The target is human Mucin-6 (MUC6).

Target sequence: GHCSLEGGSFVTTFDARPYRFHGTCTYILLQSPQLPEDGALMAVYDKSGVSHSETSLVAVVYLSRQDKIVISQDEVVTNNGEAKWLPYKTRNITVFRQTSTHLQMATSFGLELVVQLRPIFQAYVTVGPQFRGQTRGLCGNFNGDTTDDFTTSMGIAEGTASLFVDSWRAGNCPAALERETDPCS

Starting minibinder sequence: SEEEKIKEIREEVKKLIYESTKLLEEAKKAGDLDAVRMLRNAITLLLEALKTGDPEKISEALLKLSEALIEVAEKRGDPEAVELLLEAQELLRKALKTGDPELIKEAIKLIKEAAELLG

The two are predicted to dock like this:
């Protein structure tokens, strides 16, 4: 299964459903029982230009009981707040430079993350078949049905991306509707 | 009856989800990403378990919620909440072995008491 986070805050789910949103928050991109130690992949978005409504991906975070691996648009990789030289290896995770413009996080549990650093900070998430039907978050549920990919954190299938995305916020930030009406009070 | 006991358990789980969601919102406000990660996972598992009504899945989800709340309680230095949650986990493990829904109901009571201490 493939999920992509591309410039202009575009997302394509594991079931190939495209959508876009704007927001300045940390969101849960992927959670699954297939991730060890209650792991989660999170995406951080921030303002990308002169317009308050333009946002872009600025970091991807893998968080578990033992690790907090941050890959940021500054091309810095940290674990638990400490900068790491690449290649960087833990027991289950290896982060390395795939090319001059791409970093890769490979894992033993079927998650792969490729981050394009330049010219635009983008991320590509790949999960093995054991994840089918067992994912949650902005990348959807990976069940082969695009009609329920906008399932909120409370289990409600929505018809619009904004309610779905807001439900997966992991921080204290304005809801998408509030942002559209008054994004910078 | 067994069916009536399961119905009561499901209602109590719904109340627990409400209380746990309040703690999740507090964790978001505090910027506590670990608590957010663990509580979000536990609440999602409870919601999925409610769809099936399967007492085994409910017990497994409650174990995960207890684990999340222990983490919160330890960070706050609340040993009373930790002891309640550890006892709830013992009851849930026994419920999984025996199939006794009363043990699930007792565990929920302890988890609710711990959540009140933390809220």
């Amino acid at each position: 299964g493939h999920c992509s986070l591309e410039g202009g805050s575009f997302v394509t789910t594991f079931d190939a459903r495209p959508y876009r949103f704007h927001g300045t928050c940390t969101y849960i991109l992927l959670q699954s029982p297939q991730l060890p130690e209650d792991g989660a992949l999170m995406a951080v978005y921030d303002k990308s230009g002169v317009s308050h409504s333009e946002t872009s991906l600025v970091a991807v975070v893998y968080l578990s009981r033992q690790d907090k691996i941050v890959i940021s648009q500054d091309e810095v990789v940290t674990n638990n707040g400490e900068a790491k030289w690449l290649p960087y290896k833990t027991r289950n995770i290896t982060v390395f430079r795939q090319t001059s413009t791409h970093l890769q996080m490979a894992t033993s549990f079927g998650l792969e993350l490729v981050v394009q650093l330049r010219p635009i900070f983008q991320a590509y998430v790949t999960v093995g078949p054991q994840f089918r039907g067992q994912t949650r978050g902005l990348c959807g549920n990976f069940n082969g049905d695009t009609t329920d990919d906008f399932t909120t954190s409370m289990g409600i299938a929505e018809g619009t991306a904004s309610l779905f995305v807001d439900s997966w916020r992991a921080g204290n930030c304005p809801a998408a509707l509030e942002r559209e009406t008054d994004p910078c009070s | 009856s067994e069916e009536e006991k399961i119905k009561e358990i499901r209602e109590e789980v719904k109340k627990l989800i409400y209380e746990s969601t309040k703690l999740l919102e507090e964790a978001k406000k505090a910027g506590d990403l670990d608590a957010v990660r663990m509580l979000r996972n536990a609440i999602t598992l409870l919601l999925e378990a409610l769809k099936t009504g399967d007492p085994e899945k409910i017990s497994e989800a409650l174990l995960k919620l207890s684990e999340a709340l222990i983490e919160v309680a330890e960070k706050r230095g609340d040993p009373e909440a930790v002891e309640l949650l550890l006892e709830a986990q013992e009851l849930l493990r026994k419920a999984l072995k025996t199939g006794d829904p009363e043990l699930i109901k007792e565990a929920i009571k302890l988890i609710k008491e711990a959540a009140e201490l933390l809220g």

Every structure and outcome here is a computed prediction, unconfirmed by experiment.

The first round takes the starting design as its template and changes Arg37 to Phe, in helix 2. Against the target, this makes for a far worse predicted binder. Arg37 hydrogen-bonds to the backbone of target Glu37 and Asp38 and lies against a patch that includes Gly39, Ala40 and Leu63. With Phe, the binder cannot be placed with confidence. The ring cannot donate those hydrogen bonds, which may explain the loss. Arg37 stays.

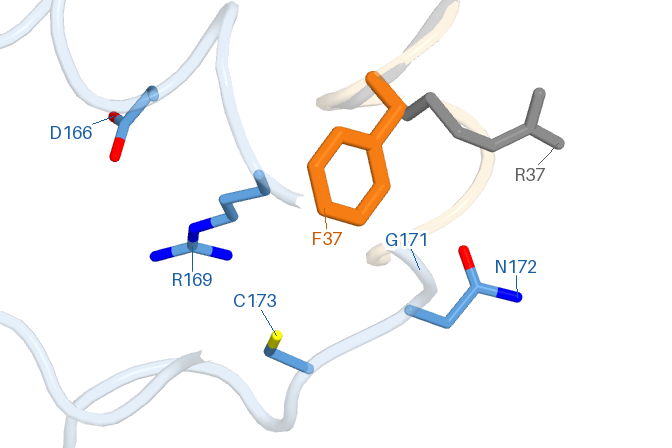
Arg37 to Phe, with the old binder overlaid on the new pose: old side chain gray, new one orange, and target residues, including Asp166, Arg169 and Asn172, blue. Throughout, dashed lines are the polar contacts of just the one model drawn; only those that persist from model to model count as bonds in the text.

The Arg40 to Phe variant, also in helix 2, is predicted to bind far better and becomes the template. Arg40 rests against target Ile28, Ser153 and Trp168 and hydrogen-bonds to the Ser153 backbone. Phe gives up that bond but keeps the packing and extends it to target Arg169 and Ala170, while binder Thr21 meets target Met154. An aromatic ring probably suits the nonpolar Ile and Trp surfaces better than a charged group does.

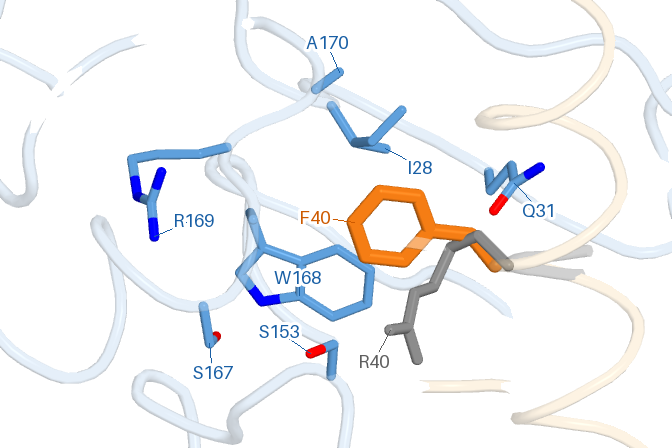
Arg40 to Phe, shown with target Ile28, Ser153, Trp168, Arg169 and Ala170.

For the binder carrying Asp34 to Lys in helix 2, predicted association is strongly disfavored relative to the template. Asp34 only grazes target Leu63 and Ser64, and Lys finds no lasting partner. Although contacts form elsewhere, binder Lys28 loses its packing against target Ala170 and Gly171, and binder Arg37 loses its bond to target Glu37. The harm may therefore be indirect. The change is dropped.

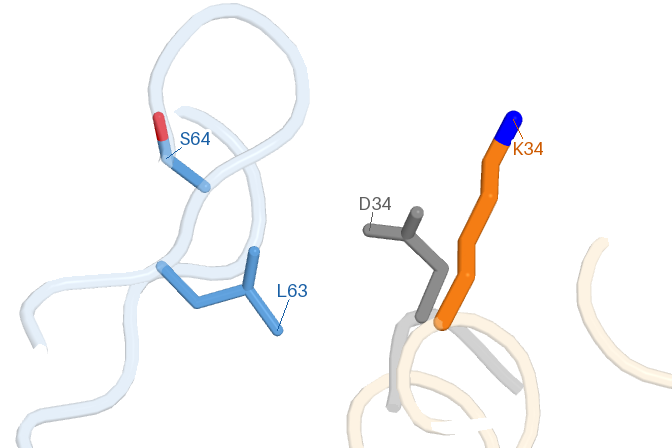
Asp34 to Lys, beside target Leu63 and Ser64.

Changing Leu33 to Trp, one position earlier, makes for a worse predicted binder. Leu33 brushes target Met42, Leu63, Lys68 and Ala170. The larger indole settles against the first three and reaches target Thr26, so its own contacts do not explain the decline. One possible cost is that binder Lys64 now sits near the like charge of target Arg65. The template keeps Leu33.

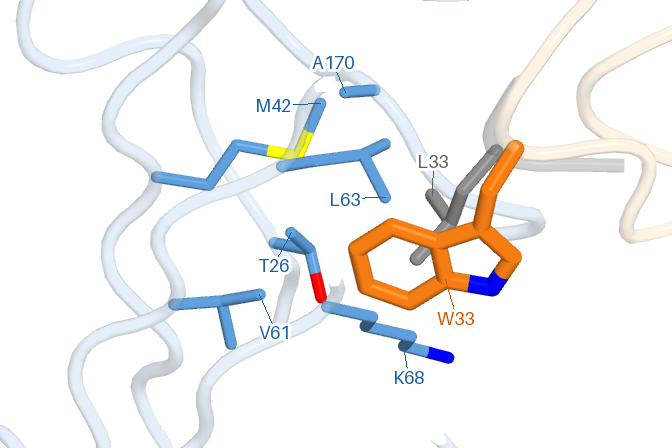
Leu33 to Trp, with target Thr26, Met42, Leu63 and Lys68.

The Asp34 to Glu variant brings no clear gain or loss in predicted binding. The extra methylene lets the side chain rest on target Leu63, while binder Lys28 loses packing against target Arg169 and Gly171, and these shifts may cancel. Binder Lys64 approaches target Arg65 here too, so that pairing alone seems a weak explanation for the previous result. The template is unchanged.

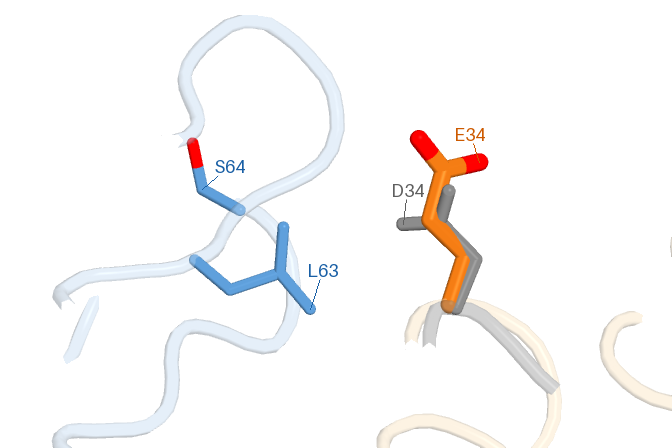
Asp34 to Glu, beside target Leu63 and Ser64.

With Asp34 to Gln, predicted association is favored over the template. Like Glu, Gln reaches target Leu63, but its neutral amide can also donate a hydrogen bond, and it forms one with the backbone of target Ser64. Binder Asn41 also gains packing against target Asp38. Since Glu and Gln are nearly the same size, the benefit probably comes from the end group. Gln34 is carried forward.

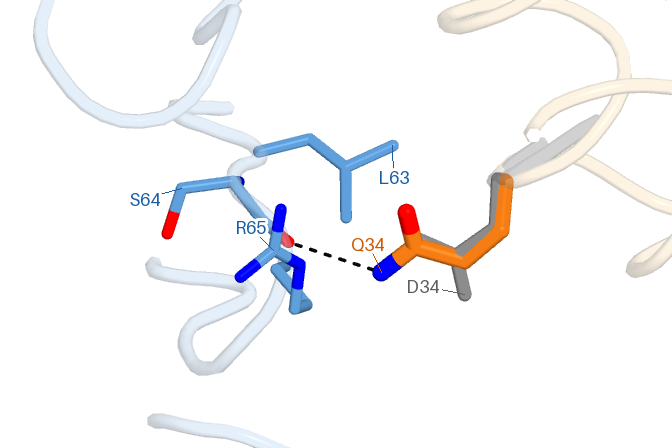
Asp34 to Gln, with target Leu63, Ser64 and Arg65.

Farther along helix 2, Glu48 to Ala makes for an essentially unchanged binder in the prediction. Glu48 forms a salt bridge with target Arg136, whereas Ala has no persistent contact. Elsewhere, binder Lys28 and Lys29 pick up target Asn172, while binder Asn41 lets go of target Asp38. The salt bridge appears either dispensable or offset by the new contacts. The template retains Glu48.

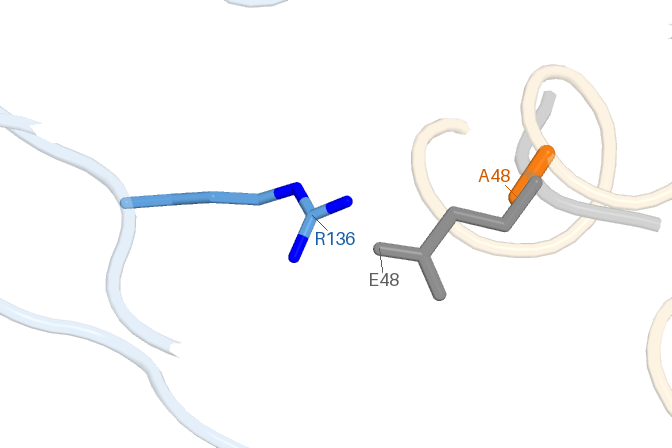
Binder Glu48 to Ala, with target Arg136.

The Lys28 to Met variant, in helix 1, is predicted to bind far worse and is dropped. Lys28 lies along target Arg169, Ala170 and Gly171 and hydrogen-bonds to the Arg169 backbone, despite their like charges. With Met, no reliable binding arrangement emerges. Met offers a similarly flexible chain without the amino group, which suggests that the bond to this loop matters more than the nearby repulsion.

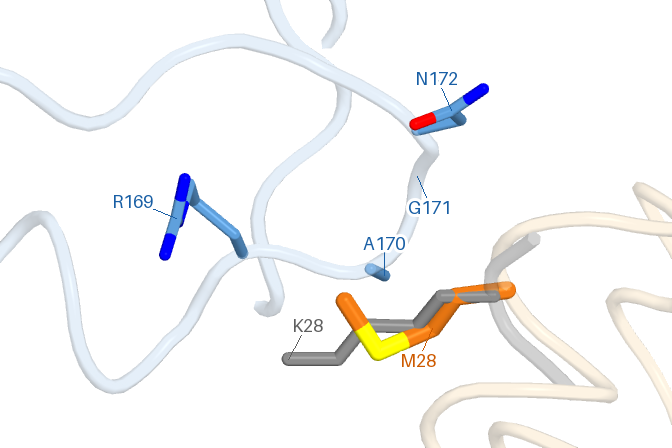
Lys28 to Met, with target Arg169, Ala170, Gly171 and Asn172.

For the binder carrying Thr44 to Leu in helix 2, modelled association is disfavored relative to the template. Both side chains lean on target Arg136. With Leu, binder Phe40 loses touch with target Arg169, although binder Lys28 gains a backbone hydrogen bond to target Asn172. Extra bulk one turn from Phe40 may disturb how the helix sits. Thr44 remains for the next round.

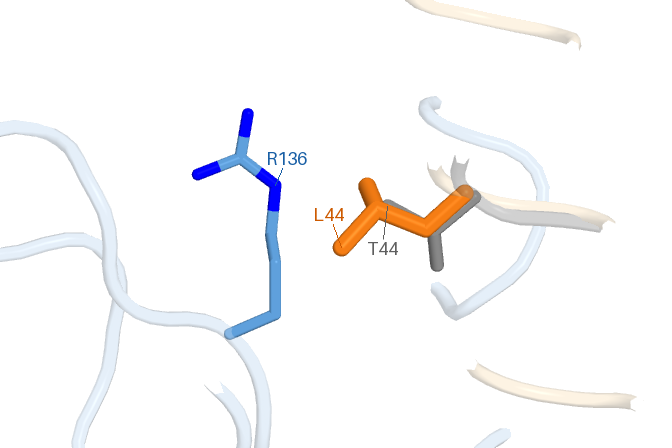
Binder Thr44 to Leu, with target Arg136.

Changing Asn41 to Leu, on the same helix, makes for a binder of about the same predicted strength. Asn41 both touches and hydrogen-bonds to target Asp38, and nonpolar Leu keeps only the packing. Binder Thr44 parts from target Arg136, while the backbones of binder Lys28 and target Asn172 form a hydrogen bond. The bond from Asn41 thus seems inessential, but the change is not adopted.

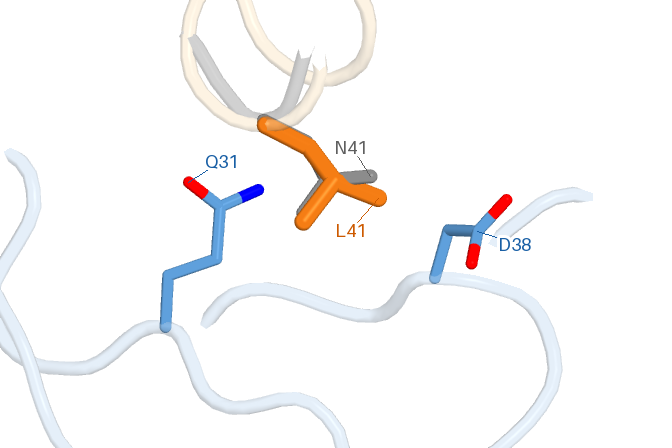
Asn41 to Leu, shown with target Gln31 and Asp38.

The Thr44 to Ala variant is predicted to bind better and becomes the template. Ala sits against target Arg136 just as Thr does, and no contacts change elsewhere, so contacts alone do not explain the gain. The series is more informative: Ala ranks above Thr, and Thr above Leu. This order suggests that room beside Arg136 is limited, and the strong helix preference of Ala may also help.

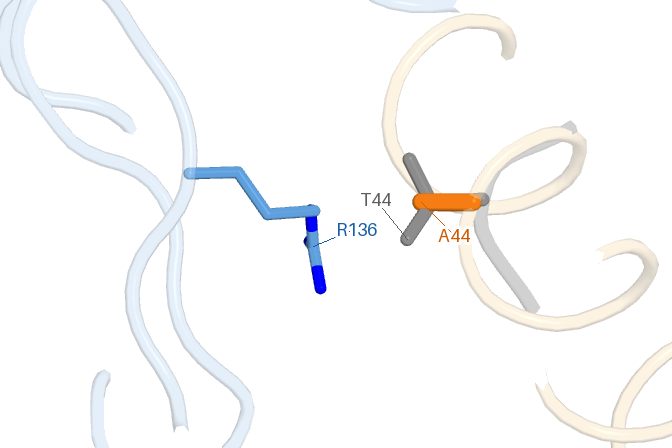
Binder Thr44 to Ala, with target Arg136.

With Asn41 to Lys, predicted association is slightly disfavored relative to the template. In this template Asn41 hydrogen-bonds to both Asp38 and Arg136 of the target. Lys exchanges those bonds for a salt bridge with Asp38, and binder Lys64 stops packing against that same residue. The new charge pair apparently does not quite repay what it displaces. Asn41 stays.

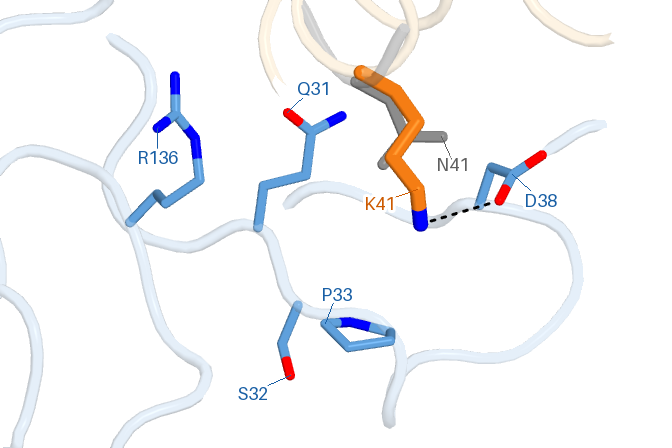
Asn41 to Lys, with target residues including Gln31, Asp38 and Arg136.

Changing Gln34 to Tyr makes for a binder predicted to be about as good as the template. Tyr keeps the contact with target Leu63 but lacks the hydrogen bond to target Ser64, and binder Arg37 shifts its packing from target Gly39 and Ala40 to Asp38. The Ser64 bond therefore appears replaceable, perhaps by the broad surface of the ring. The template keeps Gln34.

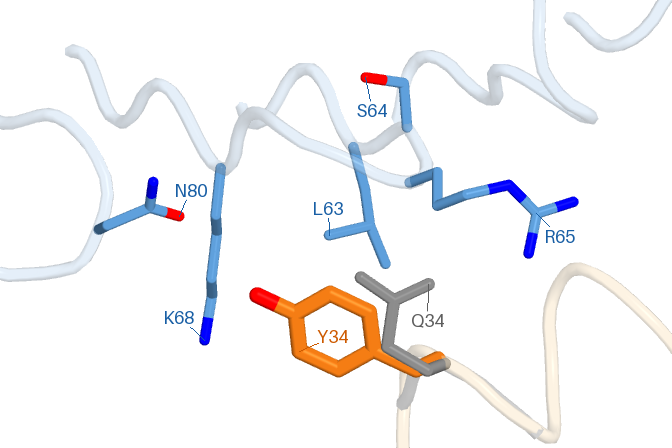
Gln34 to Tyr, with target Leu63, Ser64, Arg65 and Lys68.

The Gln34 to Leu variant is predicted to bind far worse and is dropped. Leu also touches target Leu63 without bonding to Ser64, and binder Asn41 loses its packing against target Asp38. The other shifts resemble those seen with Tyr, so the contacts do not account for so large a fall. One inference is that this site prefers an uncharged side chain with a polar tip, which Gln and Tyr share.

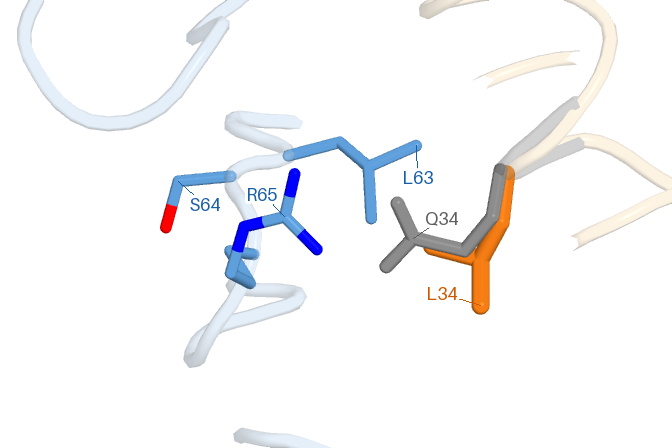
Gln34 to Leu, with target Leu63, Ser64 and Arg65.

The best design of the series combines Arg40 to Phe, Asp34 to Gln and Thr44 to Ala. It is predicted to bind far better than the start, with a confidently modelled interface.

Final sequence: SEEEKIKEIREEVKKLIYESTKLLEEAKKAGDLQAVRMLFNAIALLLEALKTGDPEKISEALLKLSEALIEVAEKRGDPEAVELLLEAQELLRKALKTGDPELIKEAIKLIKEAAELLG

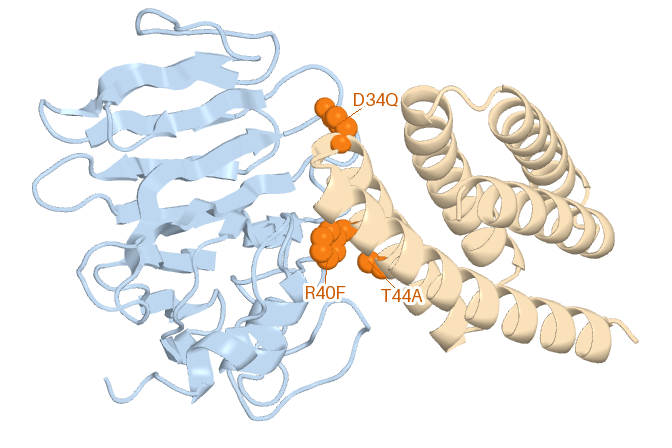
The whole final complex, with the target pale blue, the binder pale orange, and binder Gln34, Phe40 and Ala44 as orange spheres.

Against this surface of MUC6, the predictions favor an interface carried mainly by binder helix 2, with an anchor on helix 1. They favor long hydrogen-bond donors at binder positions 28 and 37, where Lys and Arg reach the backbone of target loops, and an aromatic ring at position 40, against target Ile28 and Trp168. Binder position 44 does best with a small side chain beside target Arg136, and position 34 with a neutral, polar-tipped one that reaches target Leu63. Binder positions 41 and 48 are more tolerant: a salt bridge added at the first brings no gain, and one removed from the second has no clear cost.

The predictions disfavor the nonpolar replacements tried for binder Lys28 and Arg37, Lys or Leu at position 34, and added bulk at positions 33 and 44, even where the larger side chain touches more of the target.